# Redesigning a minibinder against the immunity protein Imm1

Our target is Imm1, from Pseudonocardiaceae: MVALRAWYDPDNDDEPIIVGTTADVDTFLDRLQADRAAMQVPPLMQLSRRDAEGWAVLHIGVNTDRGVLAHTDATGSFVTTNGTATDQPLTYDYMGHVREVPGNAEVPLDDVRRAVHEFVITNGARPTSVEWQPDEV

We start from this 83-residue minibinder: QKKRRYRISYAIMNEVVYELIKLAVNKKLSKEELIEEALEKFKEYLSSDGEDVDDLTAEEAKERLEDFGADDLFDLADKIRNQ

Here is the predicted structure of the unmutated complex.
């Protein structure tokens, strides 16, 4: 099982947490969900694979009962969509730094959890259990 | 040997490299364009942490990317630009 690198904790920004199982990632998702209650801006973490086969990165934002995902690898960059017309961007907090996402990017948190599990199980493939839109820069 | 005046955490380096991957894929930037974007992003992150970064240069940004092992990014950018 390949180990993924998780980045979330601003107090430990030089040492990733290693994620090898869906139980490991659920611990982080539960932490983000709990932390959300005390934050004005919802938290976002990074989960990545970086090895000889290349890069795959998943950004995971948790906003109470909803969340967002962004997936990037050599073939493209995508963010989730709930299928509505986009609106004003939403703001998430990556380790104290602003991250904006499209206003229609939030999906139900249960969908976020299933997709994150898929990313872990596939070792970095873009999850198929949610809808995606191109993540335009 | 104190050539580096600024601490950039692994978390921030990893995020900057990620943002550069997006640019390489979406905008087909050259290596030198990616280095200039990295400089801007390093300045943004360091300034938001309260650092005065007016003297951070593109050469220092390139060196930090290379030390972090971002050669895969430059190889990716070359592949994308060739197609």
């Amino acid at each position: 099982m390949v180990a993924l690198r998780a980045w979330y904790d601003p107090d430990n920004d030089d040492e990733p947490i290693i994620v090898g199982t869906t139980a490991d990632v659920d611990t982080f998702l539960d932490r983000l969900q709990a932390d959300r209650a005390a934050m004005q801006v919802p938290p976002l973490m990074q989960l990545s694979r970086r090895d000889a086969e290349g890069w795959a990165v998943l950004h995971i934002g948790v906003n109470t009962d909803r969340g967002v995902l962004a997936h990037t690898d050599a073939t493209g960059s995508f963010v989730t969509t709930n299928g509505t017309a986009t609106d004003q961007p939403l703001t998430y907090d990556y380790m104290g730094h602003v991250r904006e996402v499209p206003g229609n990017a939030e999906v139900p948190l249960d969908d976020v959890r299933r997709a994150v599990h898929e990313f872990v199980i596939t070792n970095g493939a873009r999850p198929t259990s949610v809808e995606w839109q191109p993540d335009e820069v | 040997q104190k050539k580096r005046r600024y601490r950039i955490s692994y978390a921030i380096m990893n995020e900057v490299v990620y943002e550069l991957i997006k640019l390489a894929v979406n905008k087909k930037l050259s290596k030198e364009e990616l280095i200039e974007e990295a400089l801007e992003k390093f300045k943004e992150y360091l300034s938001s942490d309260g650092e005065d970064v007016d003297d951070l240069t593109a050469e220092e940004a390139k060196e930090r990317l290379e030390d972090f092992g971002a050669d895969d990014l430059f190889d990716l950018a070359d592949k994308i630009r060739n197609q």

Let's begin with the site. The target's strands present the aromatic rings of W7, W55 and Y94, along with V57, the polar Q46, H59, T72 and H97, and two arginines, R50 and R99. Its loops add the acidic D13, D14 and D135 and the nonpolar A74, M95 and V137. The binder lays helix 1 across this surface, while helix 2 meets target H97, and helices 3 and 4 approach target R50, W55 and A74.

Every structure here, and every verdict on whether binding grows, shrinks or holds, comes from computation rather than measurement. Each trial alters the best design so far, which we call the parent.

## Trial 1: S48D

We begin with S48D, and predicted affinity is about unchanged. In helix 2 of the binder, S48 makes a hydrogen bond to target H97, whereas the aspartate only grazes that ring. The bond seems to contribute little, and we keep the parent.

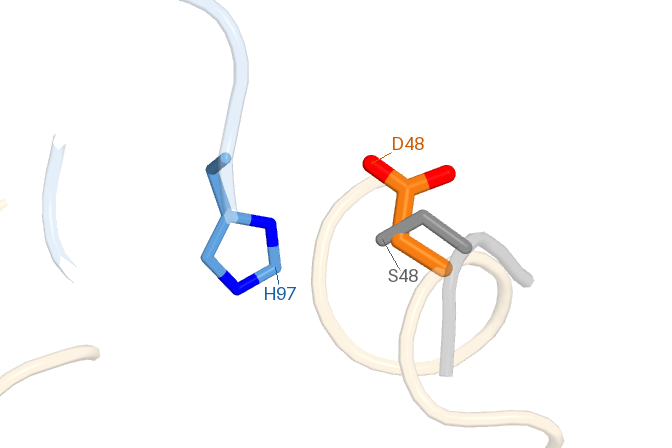
Binder substitution S48D beside target H97, with the old side chain in gray, the new one in orange and the target in blue. The close-ups each come from a single predicted structure, whose polar contacts are dashed; the text counts only contacts that most of the models share.

## Trial 2: V25L/Y45T/A70D/L76I

The combination V25L/Y45T/A70D/L76I scores below the parent. Binder L25 keeps the contacts with target A74 and G76, D70 gains a salt bridge to target R50, and position 76 shifts from target A74 to W55. However, the short T45 hardly reaches target H97, and binder R7, Y10 and E15 lose polar contacts. We can't assign the loss to one substitution.

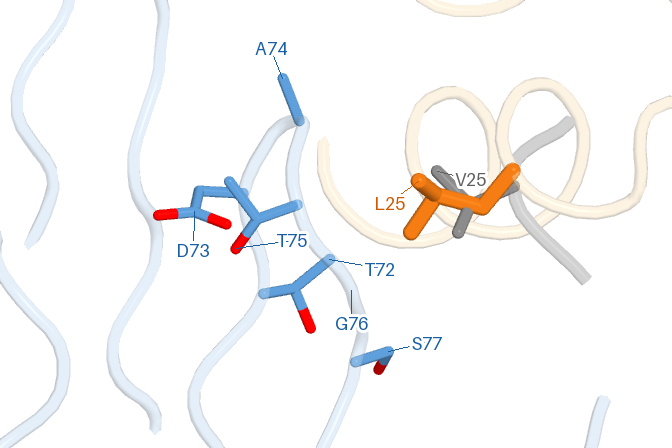
Binder substitution V25L against the target stretch from T72 to S77.

## Trial 3: R7Y/E15A/V25S/D72S

With R7Y/E15A/V25S/D72S, predicted affinity falls sharply. No reliable bound structure emerges, so we reason from the parent. There, binder R7 pairs with target D13 and D14, and E15 bonds to target Q46, H59 and R99. Binder V25 rests on target A74 and G76, and D72 on target W55. Removing the charged partners is plausibly costly, though their separate roles are unresolved.

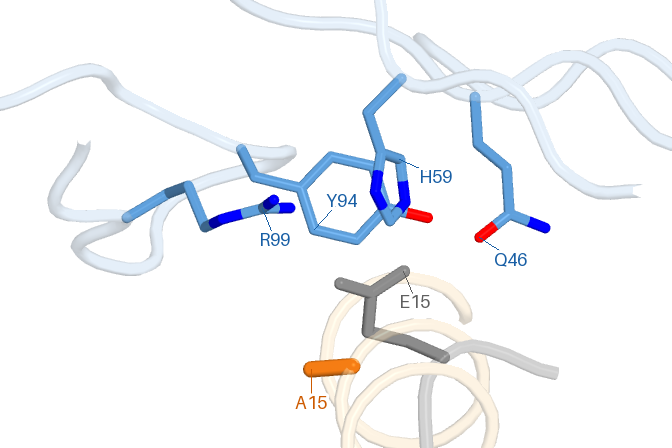
Binder substitution E15A among target Q46, H59, Y94 and R99.

## Trial 4: E15H

Taken alone, E15H is disfavored by the calculation. This helix 1 histidine still lies against target Y94, but the hydrogen bonds to target Q46 and H59 disappear, as does the salt bridge to R99. We infer that this spot suits a carboxylate, which can accept several hydrogen bonds while balancing the arginine's charge.

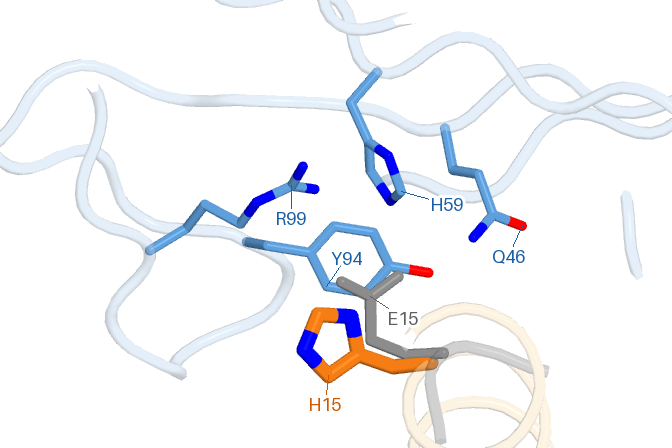
Binder substitution E15H with target Q46, H59, Y94 and R99.

## Trial 5: S9T/L23M/F68L/L76V

Next comes S9T/L23M/F68L/L76V, which is expected to be a weaker binder. In the parent, these positions meet target D13, V137, R50 and A74 respectively, with F68 bonding through its backbone. Smaller side chains at binder positions 68 and 76 might loosen the packing, but the variant's placement is too uncertain to tell.

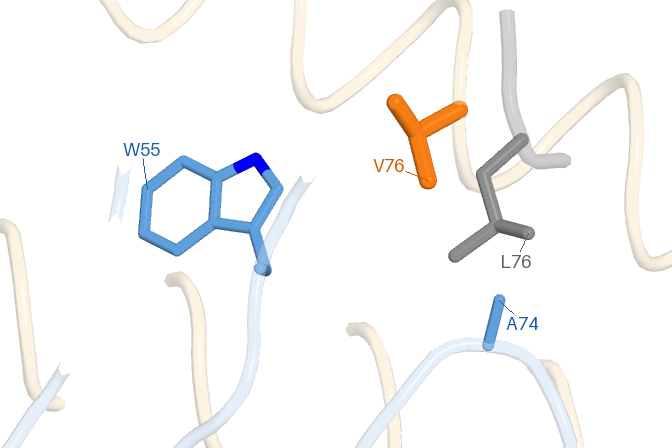
Binder substitution L76V, overlaid on the parent's pose, near target W55 and A74.

## Trial 6: A11T

A11T scores level with the parent. Binder A11, in helix 1, nestles against target W7, D13 and M95, and its backbone bonds to target D13 and Y94. Threonine adds a hydrogen bond to the D13 backbone but gives up the W7 and Y94 contacts, and some polar links elsewhere lapse. Gains and losses may cancel, and alanine stays.

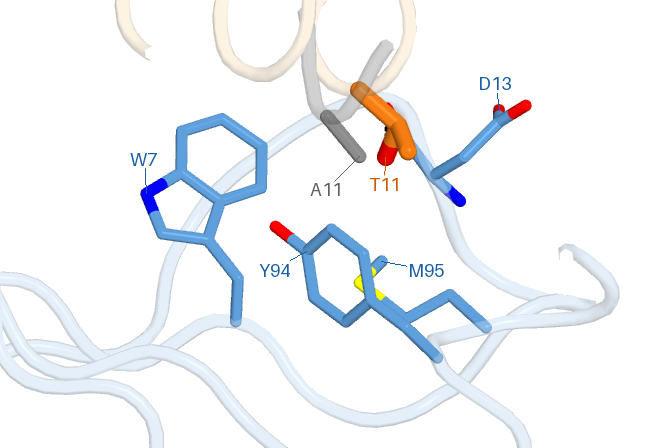
Binder substitution A11T among target W7, D13, Y94 and M95.

## Trial 7: A11M

At the same position, A11M leaves predicted affinity much as it is. Methionine touches target W7, D13, Y94 and M95 and keeps its backbone bond to D13, although binder Y10 loses its own. A long, flexible side chain apparently fits without adding much, so the parent stands.

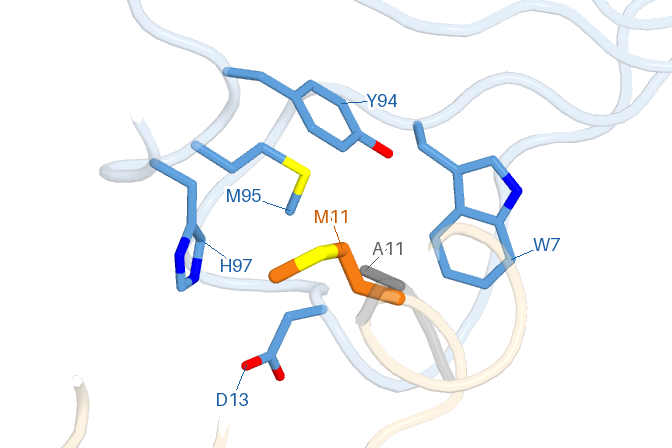
Binder substitution A11M with target W7, D13, Y94, M95 and H97.

## Trial 8: N14K

The calculation strongly disfavors N14K. The parent's N14, in helix 1, makes a hydrogen bond to target Q46, near the rings of target W7 and W55. The variant has no trustworthy docked structure, but one reasonable reading is that lysine brings a positive charge into aromatic surroundings with no acidic partner.

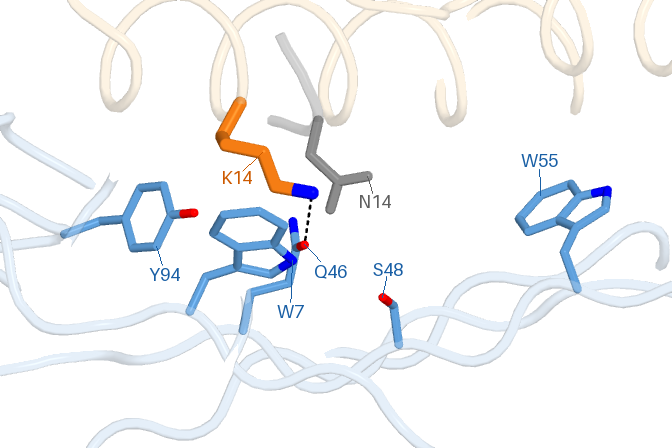
Binder substitution N14K near target W7, Q46, W55 and Y94.

## Trial 9: Y18L

Predicted affinity falls with Y18L. From helix 1, binder Y18 spreads over target V57, H59, T72 and R99, while leucine reaches only the first two. Binder E15 and V17 also lose packing against target H59 and W55. The reduced coverage may matter in this setting, even though binder E19 gains a salt bridge to target R99.

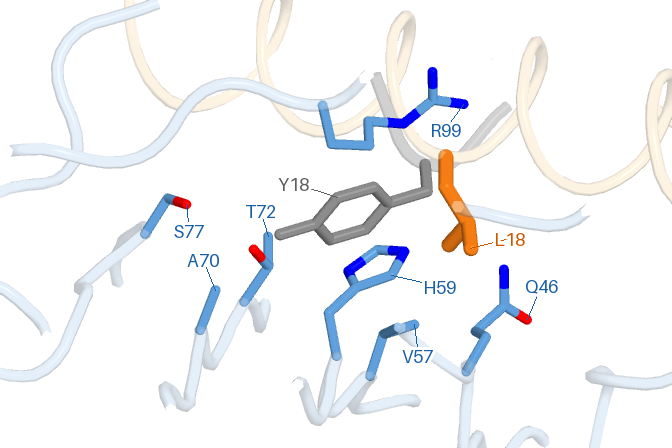
Binder substitution Y18L over target V57, H59, T72 and R99.

## Trial 10: L23W

L23W is expected to bind about as well as the parent. Either side chain at this helix 1 position leans on V137, the target's last residue. The larger ring finds no additional partner, and we retain leucine.

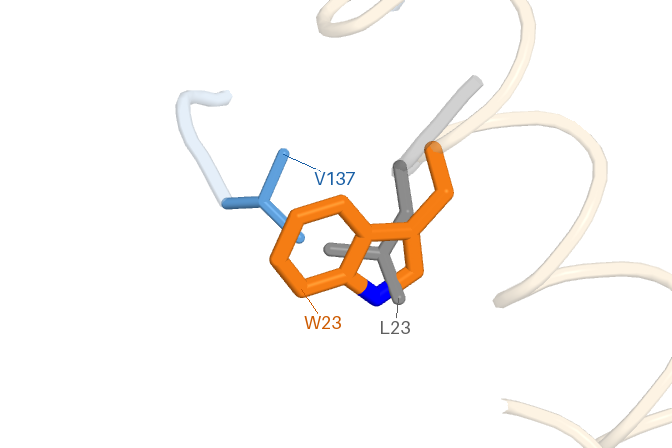
Binder substitution L23W beside target V137.

## Trial 11: A11G/Y45H/D49E/A70F

Together, A11G/Y45H/D49E/A70F score below the parent. Binder G11 only brushes target D13 and M95, and the backbone hydrogen bonds from binder positions 10 and 11 are gone. Binder H45 scarcely meets target H97, while E49 and F70 find no lasting partner. Glycine may loosen the start of helix 1, but this trial doesn't isolate it.

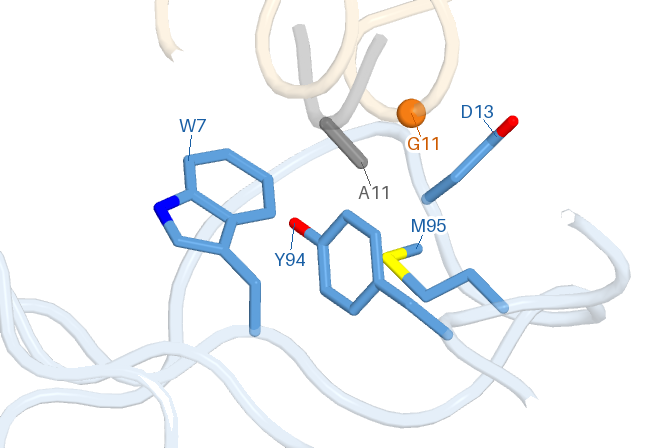
Binder substitution A11G with target W7, D13, Y94 and M95.

## Trial 12: S48Q

The calculation neither favors nor disfavors S48Q. Glutamine trades serine's hydrogen bond to target H97 for packing on that ring and a bond to the backbone of target V98. Binder E19 also pairs with target R99, and binder D49 bonds to H97. Such polar contacts may only repay the cost of displacing water. Serine stays.

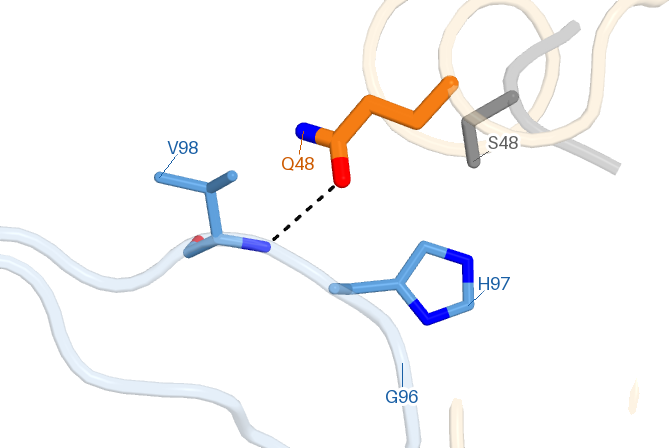
Binder substitution S48Q alongside target G96, H97 and V98.

## Trial 13: N14M/V17L/Y18S/Y45F

With N14M/V17L/Y18S/Y45F, predicted affinity rises, and this becomes our parent. Binder M14 now lies against target W7 and W55 while bonding to target Q46 through its backbone. Binder L17 keeps the contact with target W55, and F45 the one with target H97. The small S18 touches only target V57, and binder E19 pairs with target R99.

Methionine is an appealing explanation, since a flexible, nonpolar chain suits two tryptophan rings. But the four substitutions arrive together, so we can't tell which helps, or whether Y18S is a cost the others cover.

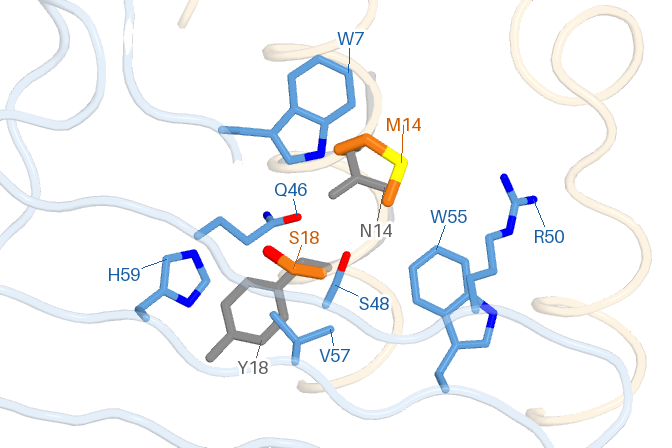
Binder substitutions Y18S and N14M with target W7, Q46, R50, W55, V57 and H59.

## Trial 14: A70N

A70N is expected to be a much weaker binder. The parent's A70, in helix 4, makes only glancing contact with target R50, and the variant can't be placed reliably, so the contacts don't explain the drop. Perhaps a larger, polar side chain disturbs the binder's own fold.

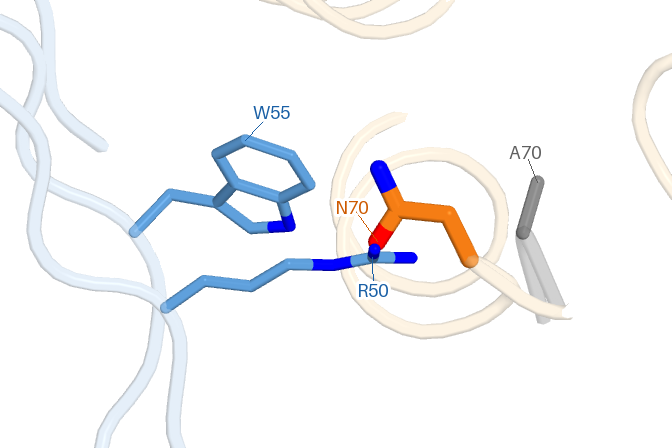
Binder substitution A70N, overlaid on the parent's pose, near target R50 and W55.

## Trial 15: E44A

E44A scores below the parent. In the current design, E44 reaches from helix 2 to form a salt bridge with target R99. Alanine makes no stable contact, and binder I12 also loses touch with target H97. This suggests that negative charge near R99 is useful.

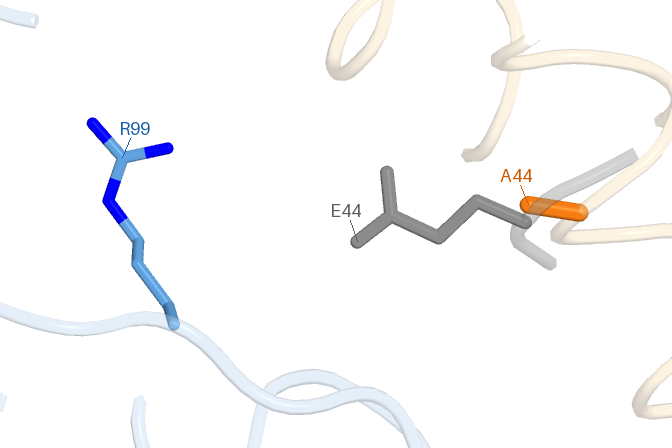
Binder substitution E44A beside target R99.

## Trial 16: E19Y

When we introduce E19Y, predicted affinity falls. The helix 1 glutamate pairs with target R99, whereas tyrosine merely skims target V137. Some new packing appears along the helix, but binder Y10 and A11 lose backbone bonds to target D14 and D13. Again, taking an acidic partner from R99 appears costly.

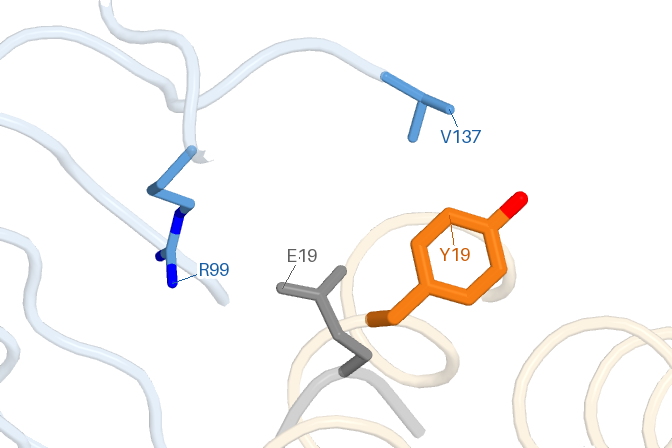
Binder substitution E19Y with target R99 and V137.

## Trial 17: I21L

I21L is favored by the calculation, and we carry it forward. Both isomers sit on target W55 and T72, but the surroundings adjust: binder L73 gains contact with W55 as binder M14 and D72 lose theirs. Leucine branches farther from the backbone and generally suits helices better, so either fit or helix stability could be responsible.

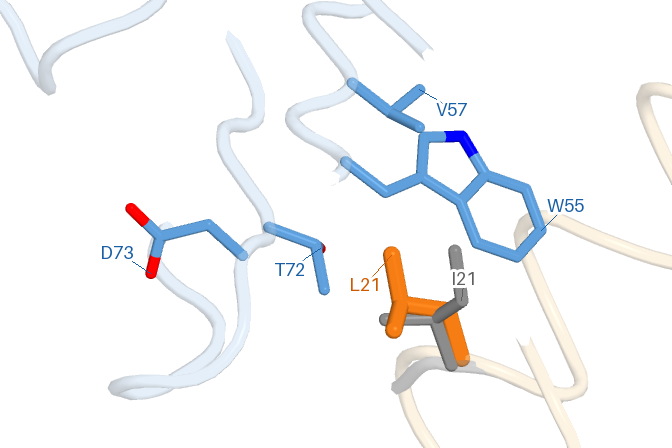
Binder substitution I21L against target W55, V57, T72 and D73.

## Trial 18: D72Y

D72Y scores above the parent and replaces it. In helix 4, binder D72 forms a salt bridge with target R50, while tyrosine instead lies against target G54 and W55. R50 picks up packing from binder M14, and its backbone partner switches from binder G69 to F68. Covering the glycine and tryptophan with a broad ring seems worth more than the charge pair.

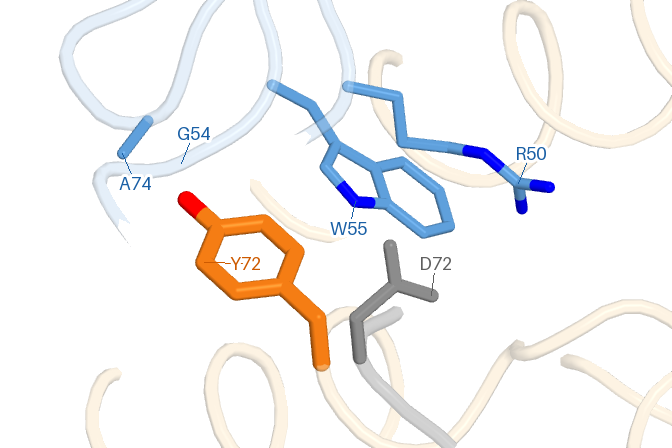
Binder substitution D72Y with target R50, G54, W55 and A74.

## Trial 19: A11V/K22Y/K27G/D49S

For A11V/K22Y/K27G/D49S, predicted affinity falls steeply, with no dependable bound structure. The substitutions remove binder K22, which pairs with target D135, and K27, which rests on target V137. Valine may also crowd the backbone bonds at binder position 11, while D49 has only a faint contact with target H97 to lose. We can't separate these effects.

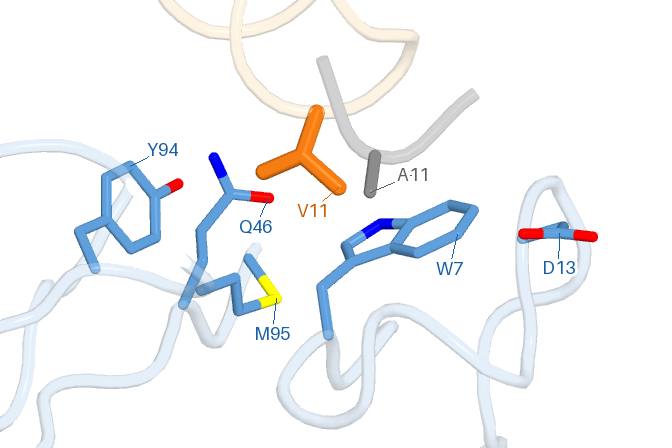
Binder substitution A11V among target W7, D13, Q46, Y94 and M95.

## The final design and what Imm1 wants

The best design comes from trial 18 and carries N14M/V17L/Y18S/I21L/Y45F/D72Y. It is expected to be a far stronger binder than the starting design, and its interface is modelled with confidence.

Here is its sequence: QKKRRYRISYAIMMEVLSELLKLAVNKKLSKEELIEEALEKFKEFLSSDGEDVDDLTAEEAKERLEDFGADYLFDLADKIRNQ

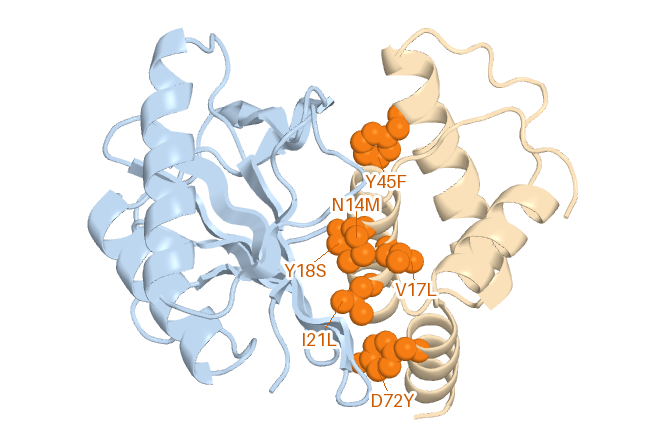
The final complex, with the target in pale blue, the binder in pale orange and the side chains that differ from the start as orange spheres.

So what do the predictions favor? First, they favor acidic side chains around target R99. Binder E15, E19 and E44 each pair with it at some stage, and replacing any one alone lowers predicted affinity. E15 also ties helix 1 to target Q46 and H59. Toward the ends of that helix, the charges reverse: the design retains R7 for target D13 and D14, and K22 for target D135, though neither is tested alone.

Second, they favor nonpolar cover for the target's tryptophans. Binder L21 and Y72, both on target W55, each help as single substitutions. Binder M14 on target W7 and L17 on W55 are supported only as a group with S18 and F45. At binder position 11, alanine, threonine and methionine all keep the backbone bond to target D13 and score alike, and the single substitutions at positions 23 and 48 make little difference.

Finally, the predictions argue against lysine at binder position 14, asparagine at 70 and, in the starting design, leucine at 18. Glycine and valine at 11 deserve caution, although both appear only in combinations. The favored binder keeps the backbone bonds at the start of helix 1, surrounds target R99 with carboxylates, and fits leucine and aromatic side chains around target W55.